# Designing a nanobody against ribosomal silencing factor RsfS

A phenylalanine, set in an acidic loop, is the most distinctive residue of this site on ribosomal silencing factor RsfS. Next to it lies a strand surface where leucine and tryptophan mix with histidines and more acidic side chains. The binder is a nanobody of 121 residues, numbered sequentially along the chain and not by an antibody scheme. All structures and changes in binding described here are computed, and none is measured.

Target sequence: MIEQALIESRNWAEVAFDAADDMQASNIVLLDVQEACEFADYFVILTADSSRQLRALVEDIEEQMSAVGAHLHHVEGTHNSGWILMDYGGVIVHMMGPDERDYYGLENVWPEARRIRIIP

Starting nanobody: QVQLVESGGGLVQPGGSLRLSCAASGITSDLNFPGWYRQAPGKQRELVARSTNDDNTKYADSVKGRFTISRDNDKSTVYLQMNSLKPEDTAVYYCNIVVLDPDGPGIQYSWGQGTQVTVSS

Backbone model:
Amino acid sequence: MIEQALIESRNWAEVAFDAADDMQASNIVLLDVQEACEFADYFVILTADSSRQLRALVEDIEEQMSAVGAHLHHVEGTHNSGWILMDYGGVIVHMMGPDERDYYGLENVWPEARRIRIIP
Amino acid sequence: QVQLVESGGGLVQPGGSLRLSCAASGITSDLNFPGWYRQAPGKQRELVARSTNDDNTKYADSVKGRFTISRDNDKSTVYLQMNSLKPEDTAVYYCNIVVLDPDGPGIQYSWGQGTQVTVSS
């Protein structure tokens, strides 16, 4: 059961990653945090350059994730904060503006985390 | 700033039960993830249980089926029910919380001071 849930989380992370790429987000990272932060299995971190792109990313990612059975539990943040989080349990999607991406350096916060996929 | 205070530790015989409590204050985001860790003498701190906002609660293999993490959001309190205790469970137990607050300070990692659990043979 735990192994099946982990396999599902990986599939969900891949779906979110691919959706971000299709919507031409930049600096997309799939980060394995299972051994690092321990409250999720994967982070998908991306940069959005405008409020319009951000809104489109939120809508498309939710549509794609819902289609594969990933349930959205919570959303935090707004475009004014420059950091929006979509919590799917085992996968957390982080959408940041460029300044916030550089400031928080989220992919470097946990040294044990492993970068699985990267699109600059 | 998030502050955590653990309680409920003590001395118990093998096979006994304890319920640990972690009272939290200063949480500013609904996106928060409480957990329990433990550290036995001479060993590294290890995860015992981590709660999430879904059914994907994580437990160390050594405690599965015996320990249960839960929370009471009205009281801002996290619990660890420990049943069928073994001498190997002897450790200091620490409450931890991760808070993701994009409208505030960002990422906060907070730890309690710990509560001792001793299971005597």

At the start, the nanobody surrounds target Phe39 with Phe33, Arg50, Thr52, Val98 and Leu100. Its CDR1 lies over the target's strands, its CDR3 reaches target Trp83, and its framework residues Tyr37 and Leu47 meet target Glu38. Each design makes one edit to the incumbent, the best nanobody so far, and is compared with it.

Design 1. D103S replaces a CDR3 aspartate that sits near the like charge of target Glu76. The design underperforms in silico and is set aside. No reliable binding arrangement emerges, so the serine's contacts are unknown. Removing a repulsion looks attractive, but the aspartate may also help shape its own loop.

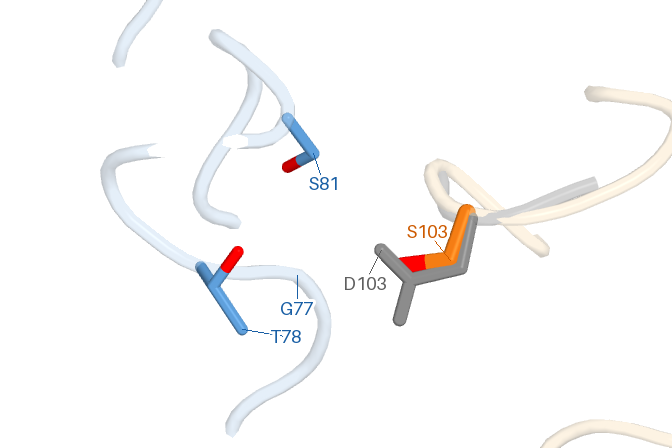
D103S near target Gly77, Thr78 and Ser81, with the old side chain in gray, the new one in orange and target residues in blue. These views use one predicted model apiece and draw its polar contacts as dashes; only those that persist from model to model count as bonds in the text.

Design 2. G106V adds a branched side chain to CDR3, where the glycine only grazes target Trp83 and Tyr104. The variant is expected to be a weaker binder, and the starting nanobody remains the incumbent. Its placement on the target is uncertain. Glycine allows backbone angles that valine strongly disfavors, and the loop may need that freedom.

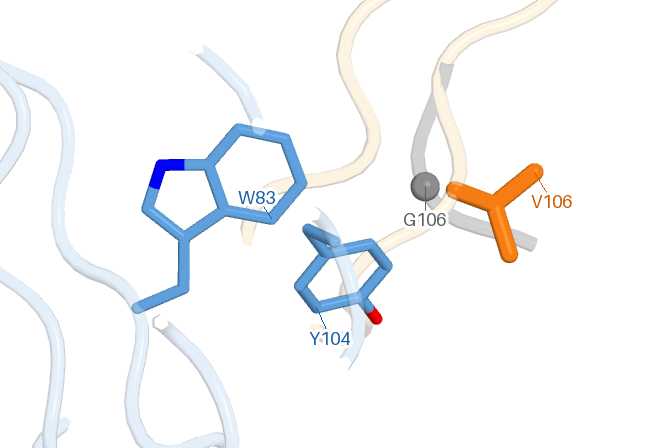
G106V laid onto the earlier design's pose, with target Trp83 and Tyr104.

Design 3. T52L changes a CDR2 threonine that rests against target Phe39. The modelled interface improves, and this design becomes the incumbent. Leu52 keeps the contact, and its longer side chain probably covers the ring better. Elsewhere, hydrogen bonds appear from binder Ser29 to target Glu76, from binder Arg50 to the backbone of target Glu38, and from the backbone of binder Gly104 to target Tyr104. Binder Asp103 moves away from Glu76, while binder Ile107 loses contact with target Trp83. Some of the predicted gain may come from this wider adjustment.

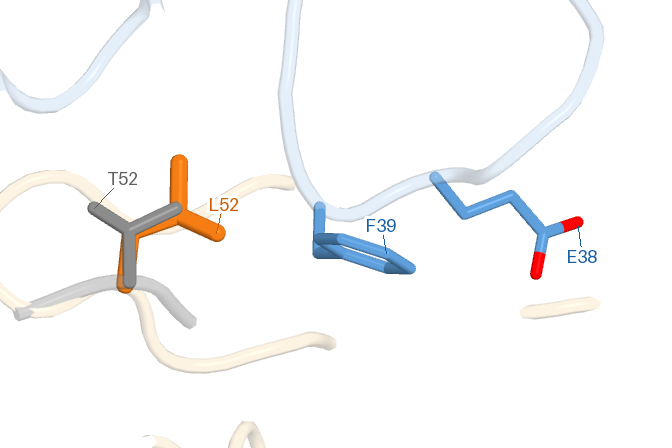
T52L beside target Glu38 and Phe39.

Design 4. P105I exchanges a CDR3 proline that makes only glancing contact with target Tyr104. The edit is predicted to impair binding severely and is dropped. The complex cannot be modelled with confidence. Such a faint contact does not explain so large a loss, and the proline's likelier role is to restrain the backbone at the tip of the loop.

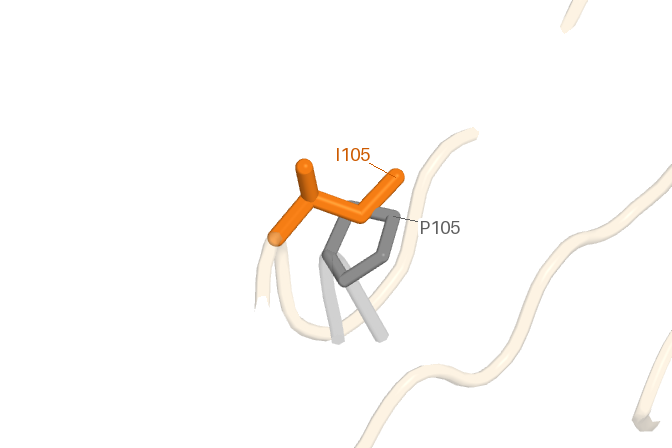
P105I, with no target residue close enough to be drawn.

Design 5. P102L alters the CDR3 proline that nestles against target Glu76, Gly77, Trp83 and Leu85. This design underperforms by a wide margin in silico, leaving the incumbent in place. It has no dependable position on the target. Leucine is also hydrophobic, but it is longer and more flexible, so it probably sacrifices both a compact fit and a fixed backbone.

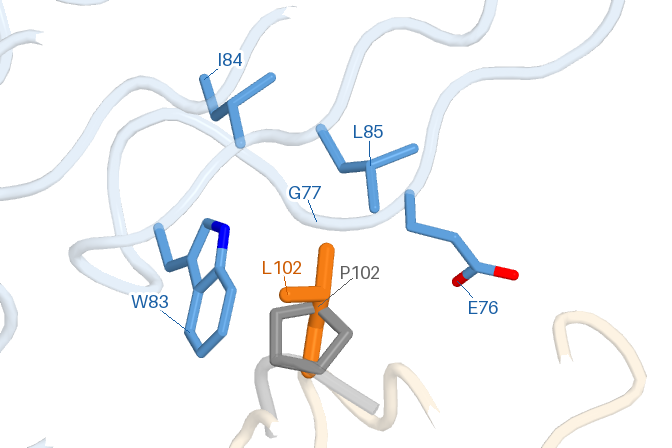
P102L among target Glu76, Gly77, Trp83, Ile84 and Leu85.

Design 6. V98P puts proline near the base of CDR3, where valine touches target Phe39. The modelled interface deteriorates sharply, and Val98 stays. The prediction settles on no trustworthy complex. Valine suits both an extended backbone and an aromatic neighbor, whereas proline lacks the backbone NH and may distort the strand leading into the loop.

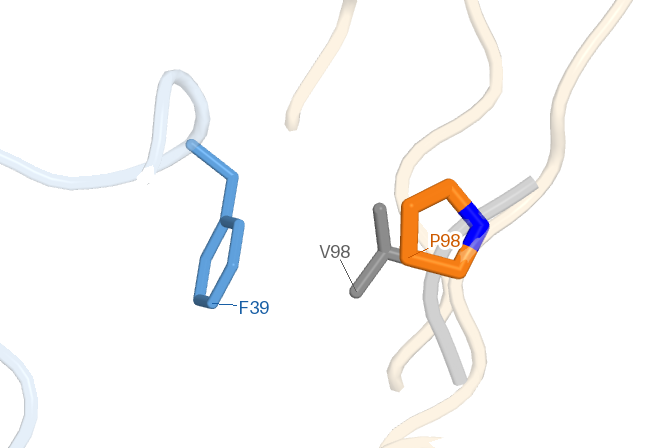
V98P laid onto the earlier design's pose, with target Phe39.

Design 7. S29N enlarges the CDR1 serine that hydrogen bonds to target Glu76. The result is expected to be a weaker binder and is not kept. Asn29 retains the hydrogen bond and also leans against Glu76, while binder Lys58 gains a hydrogen bond to the backbone of target Ala40. These contacts do not account for the predicted loss.

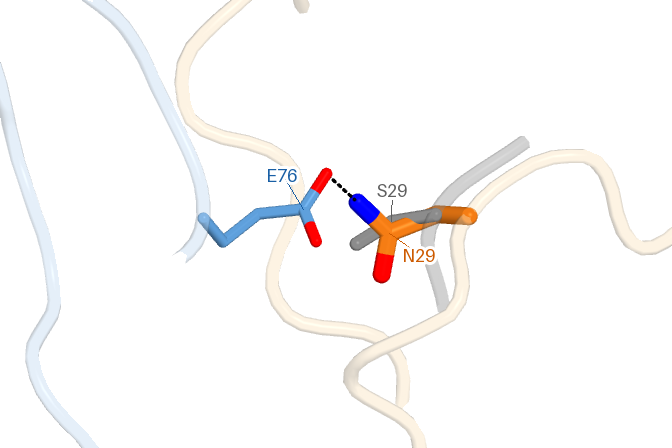
S29N next to target Glu76.

Design 8. N53Y places an aromatic ring in CDR2, where the asparagine now lies against target His73. A large drop in binding is predicted, so the incumbent stands. The model offers no credible view of the new contacts. Tyrosine can stack with histidine, but there may be too little room for it at this position.

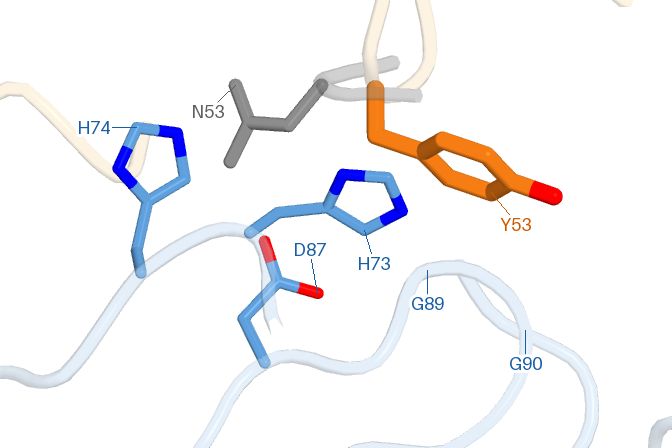
N53Y with target His73, His74, Asp87, Gly89 and Gly90.

Design 9. G106Y returns to the CDR3 glycine that brushes target Trp83 and Tyr104. The design underperforms badly in silico, and the glycine is retained. Once again the binding geometry is unresolved. Valine and the larger tyrosine both lose ground here, tyrosine more so, which suggests a shortage of space, a need for glycine's backbone freedom, or both.

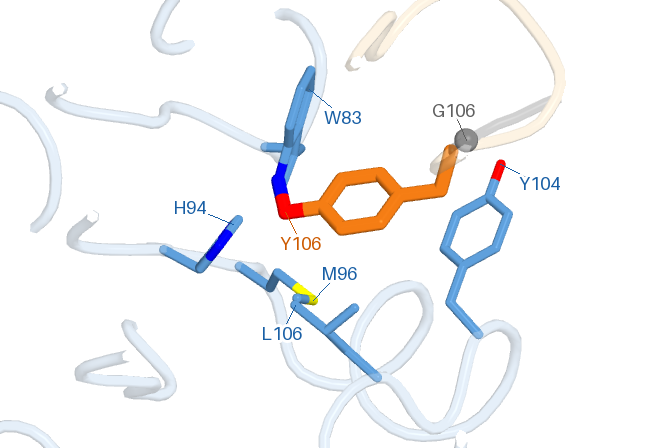
G106Y with target Trp83, His94, Met96, Tyr104 and Leu106.

Design 10. K58N removes the charge of a CDR2 lysine that, in the incumbent, only skims target Gln34, Glu38, Ala40 and Asp41. Predicted binding is essentially unchanged, and the edit is not carried forward. Asn58 keeps a faint contact with Glu38, and binder Tyr109 comes to rest on target Trp110. The lysine seems to contribute little in this design, despite the acidic residues around it.

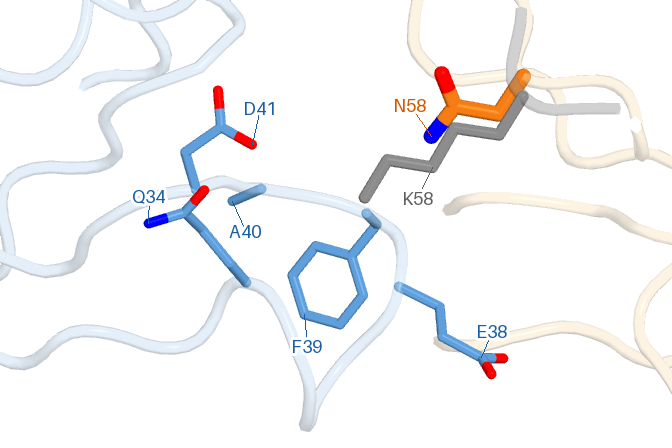
K58N near target Gln34, Glu38, Phe39, Ala40 and Asp41.

Design 11. F33Y adds a hydroxyl to the CDR1 ring that contacts target Phe39 and Ile92. The modelled interface deteriorates, so Phe33 stays. Tyr33 still meets Phe39 and forms a hydrogen bond to target Asp87, but it no longer touches Ile92, and binder Asp30 ends up near the like charge of target Glu76. The new bond may not repay that repulsion and the cost of bringing a polar group into a hydrophobic spot.

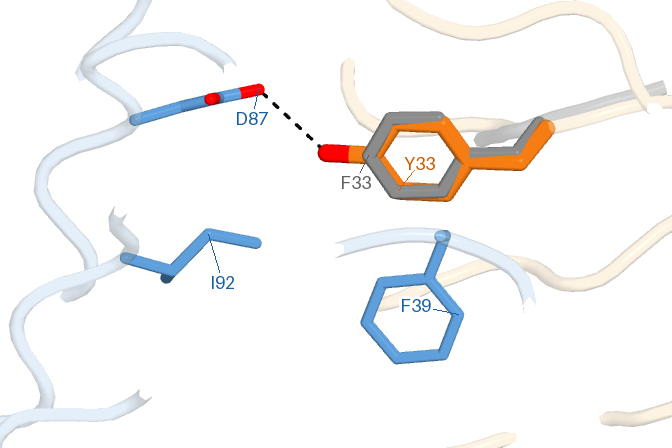
F33Y with target Phe39, Asp87 and Ile92.

Design 12. V98Q offers a longer, polar side chain in place of the CDR3 valine against target Phe39. The variant is expected to be a much weaker binder and is discarded. No convincing complex is obtained. Taken with the proline result, this suggests that the position needs a compact, nonpolar residue that also suits a strand.

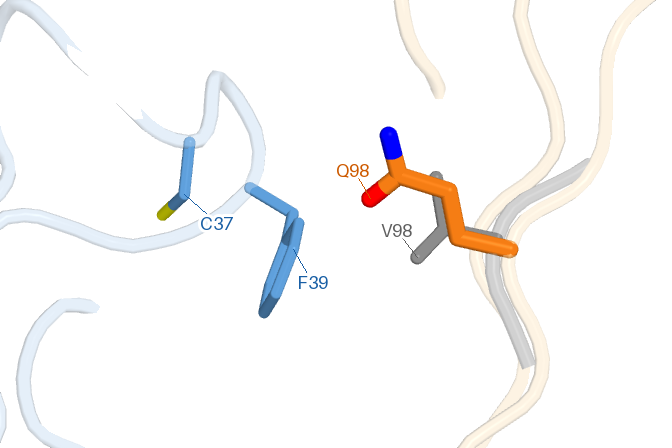
V98Q laid onto the earlier design's pose, with target Cys37 and Phe39.

Design 13. L31Y changes the CDR1 leucine that lies across target His74, Glu76, Leu85 and Asp87. This design strongly outperforms the incumbent in silico and replaces it, with Leu52 carried along. Tyr31 keeps those contacts and adds a hydrogen bond to Asp87. Binder Val98 now reaches target Trp110, and binder Leu100 and Ile107 both meet target Trp83. In exchange, binder Ser29 and Arg50 lose their hydrogen bonds to Glu76 and the Glu38 backbone, and binder Asp30 leaves His74. A flat ring with a polar tip probably suits this mixed strand surface. Tyr33 reached the same aspartate without a predicted benefit, so the packing that accompanies the bond appears to matter.

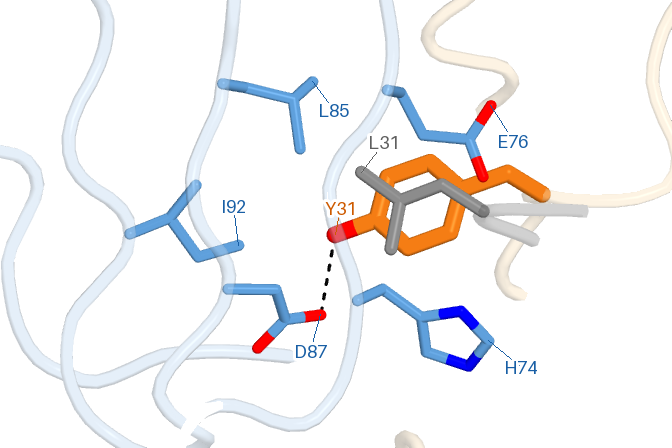
L31Y with target His74, Glu76, Leu85, Asp87 and Ile92.

Design 14. G104N gives a side chain to a CDR3 glycine that is in only light contact with target Tyr104. The edit is predicted to impair binding, and the incumbent is unchanged. Asn104 finds no lasting partner on the target, although binder Pro105 settles against Tyr104. The asparagine may disturb the turn while adding nothing to the interface itself.

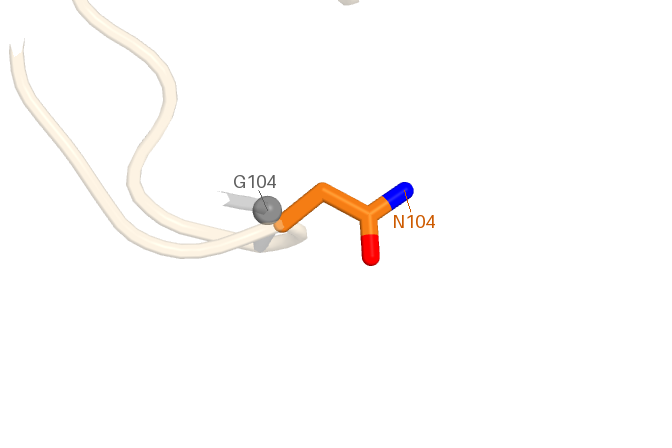
G104N, with no target residue near enough to be shown.

Design 15. L52R puts a long, positively charged side chain in place of the CDR2 leucine on target Phe39. The variant is expected to be a stronger binder and becomes the incumbent. Arg52 keeps the Phe39 contact, extends to target Ala40 and forms a salt bridge with target Asp41. Nearby, binder Arg50 gains contact with target Glu38, Asp54 meets target Gly89, and Lys58 hydrogen bonds to the backbone of target Gln34. Binder Asn53 loses its contact with target His73, and Asp54 its hydrogen bond to that residue. Arginine probably preserves the coverage that leucine provided while adding a charge suited to the acidic loop.

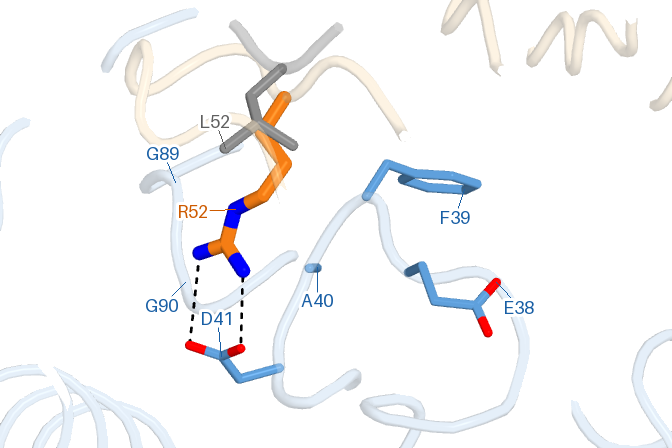
L52R with target Glu38, Phe39, Ala40, Asp41, Gly89 and Gly90.

Design 16. L100F enlarges the CDR3 leucine that sits among target Phe39, Trp83 and Leu85. The design underperforms in silico, and Leu100 is kept. Phe100 holds those contacts and reaches target His94, while binder Asn53 regains target His73 and Asp103 draws away from target Glu76. However, binder Pro102 loses contact with Leu85. The larger ring may displace the neighboring part of the loop enough to outweigh what it adds.

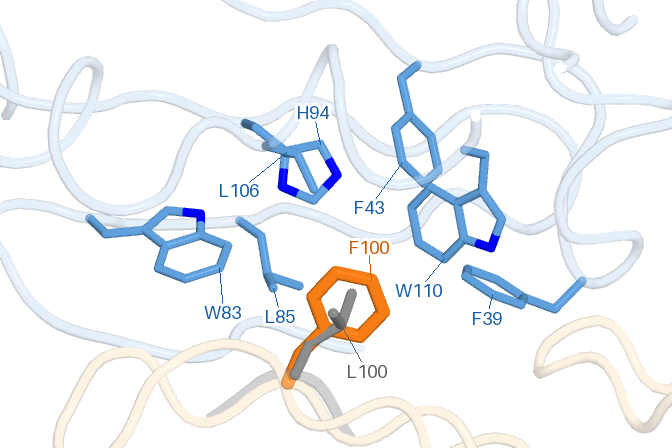
L100F among target Phe39, Phe43, Trp83, Leu85, His94, Leu106 and Trp110.

The best nanobody overall is design 15, which differs from the start by L31Y and T52R, the latter reached by way of leucine. It is expected to be a much stronger binder than the starting nanobody, and its interface is modelled with confidence.

Final nanobody: QVQLVESGGGLVQPGGSLRLSCAASGITSDYNFPGWYRQAPGKQRELVARSRNDDNTKYADSVKGRFTISRDNDKSTVYLQMNSLKPEDTAVYYCNIVVLDPDGPGIQYSWGQGTQVTVSS

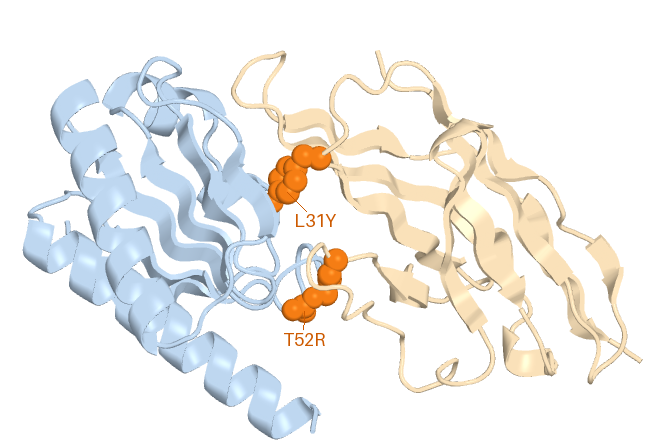
The final complex, with the target in pale blue, the binder in pale orange and the side chains that differ from the start as orange spheres.

The predictions favor a binder that encloses target Phe39 and covers the strand surface around Trp83 and Leu85 with well-fitted nonpolar side chains: Phe33, Val98, Leu100 and Pro102. At the polar edges, they favor residues that combine packing with a matched polar group. Binder Tyr31 lies on the strands and hydrogen bonds to target Asp87, while binder Arg52 runs past Phe39 to pair with target Asp41. Binder Tyr37, Leu47 and Arg50 meet target Glu38 but are untested. Position 58 tolerates asparagine, at least before Tyr31 and Arg52 are present.

The predictions disfavor changing the CDR3 stretch from Pro102 to Gly106, where every edit tried is expected to weaken binding, even the one that removes a like charge near target Glu76. They also argue against proline or glutamine at binder position 98, tyrosine at 33 or 53, phenylalanine at 100 and asparagine at 29. An added contact or hydrogen bond is not enough on this target, and the modelled interface favors edits that keep their hold on Phe39 or the strands while leaving the shape of CDR3 intact.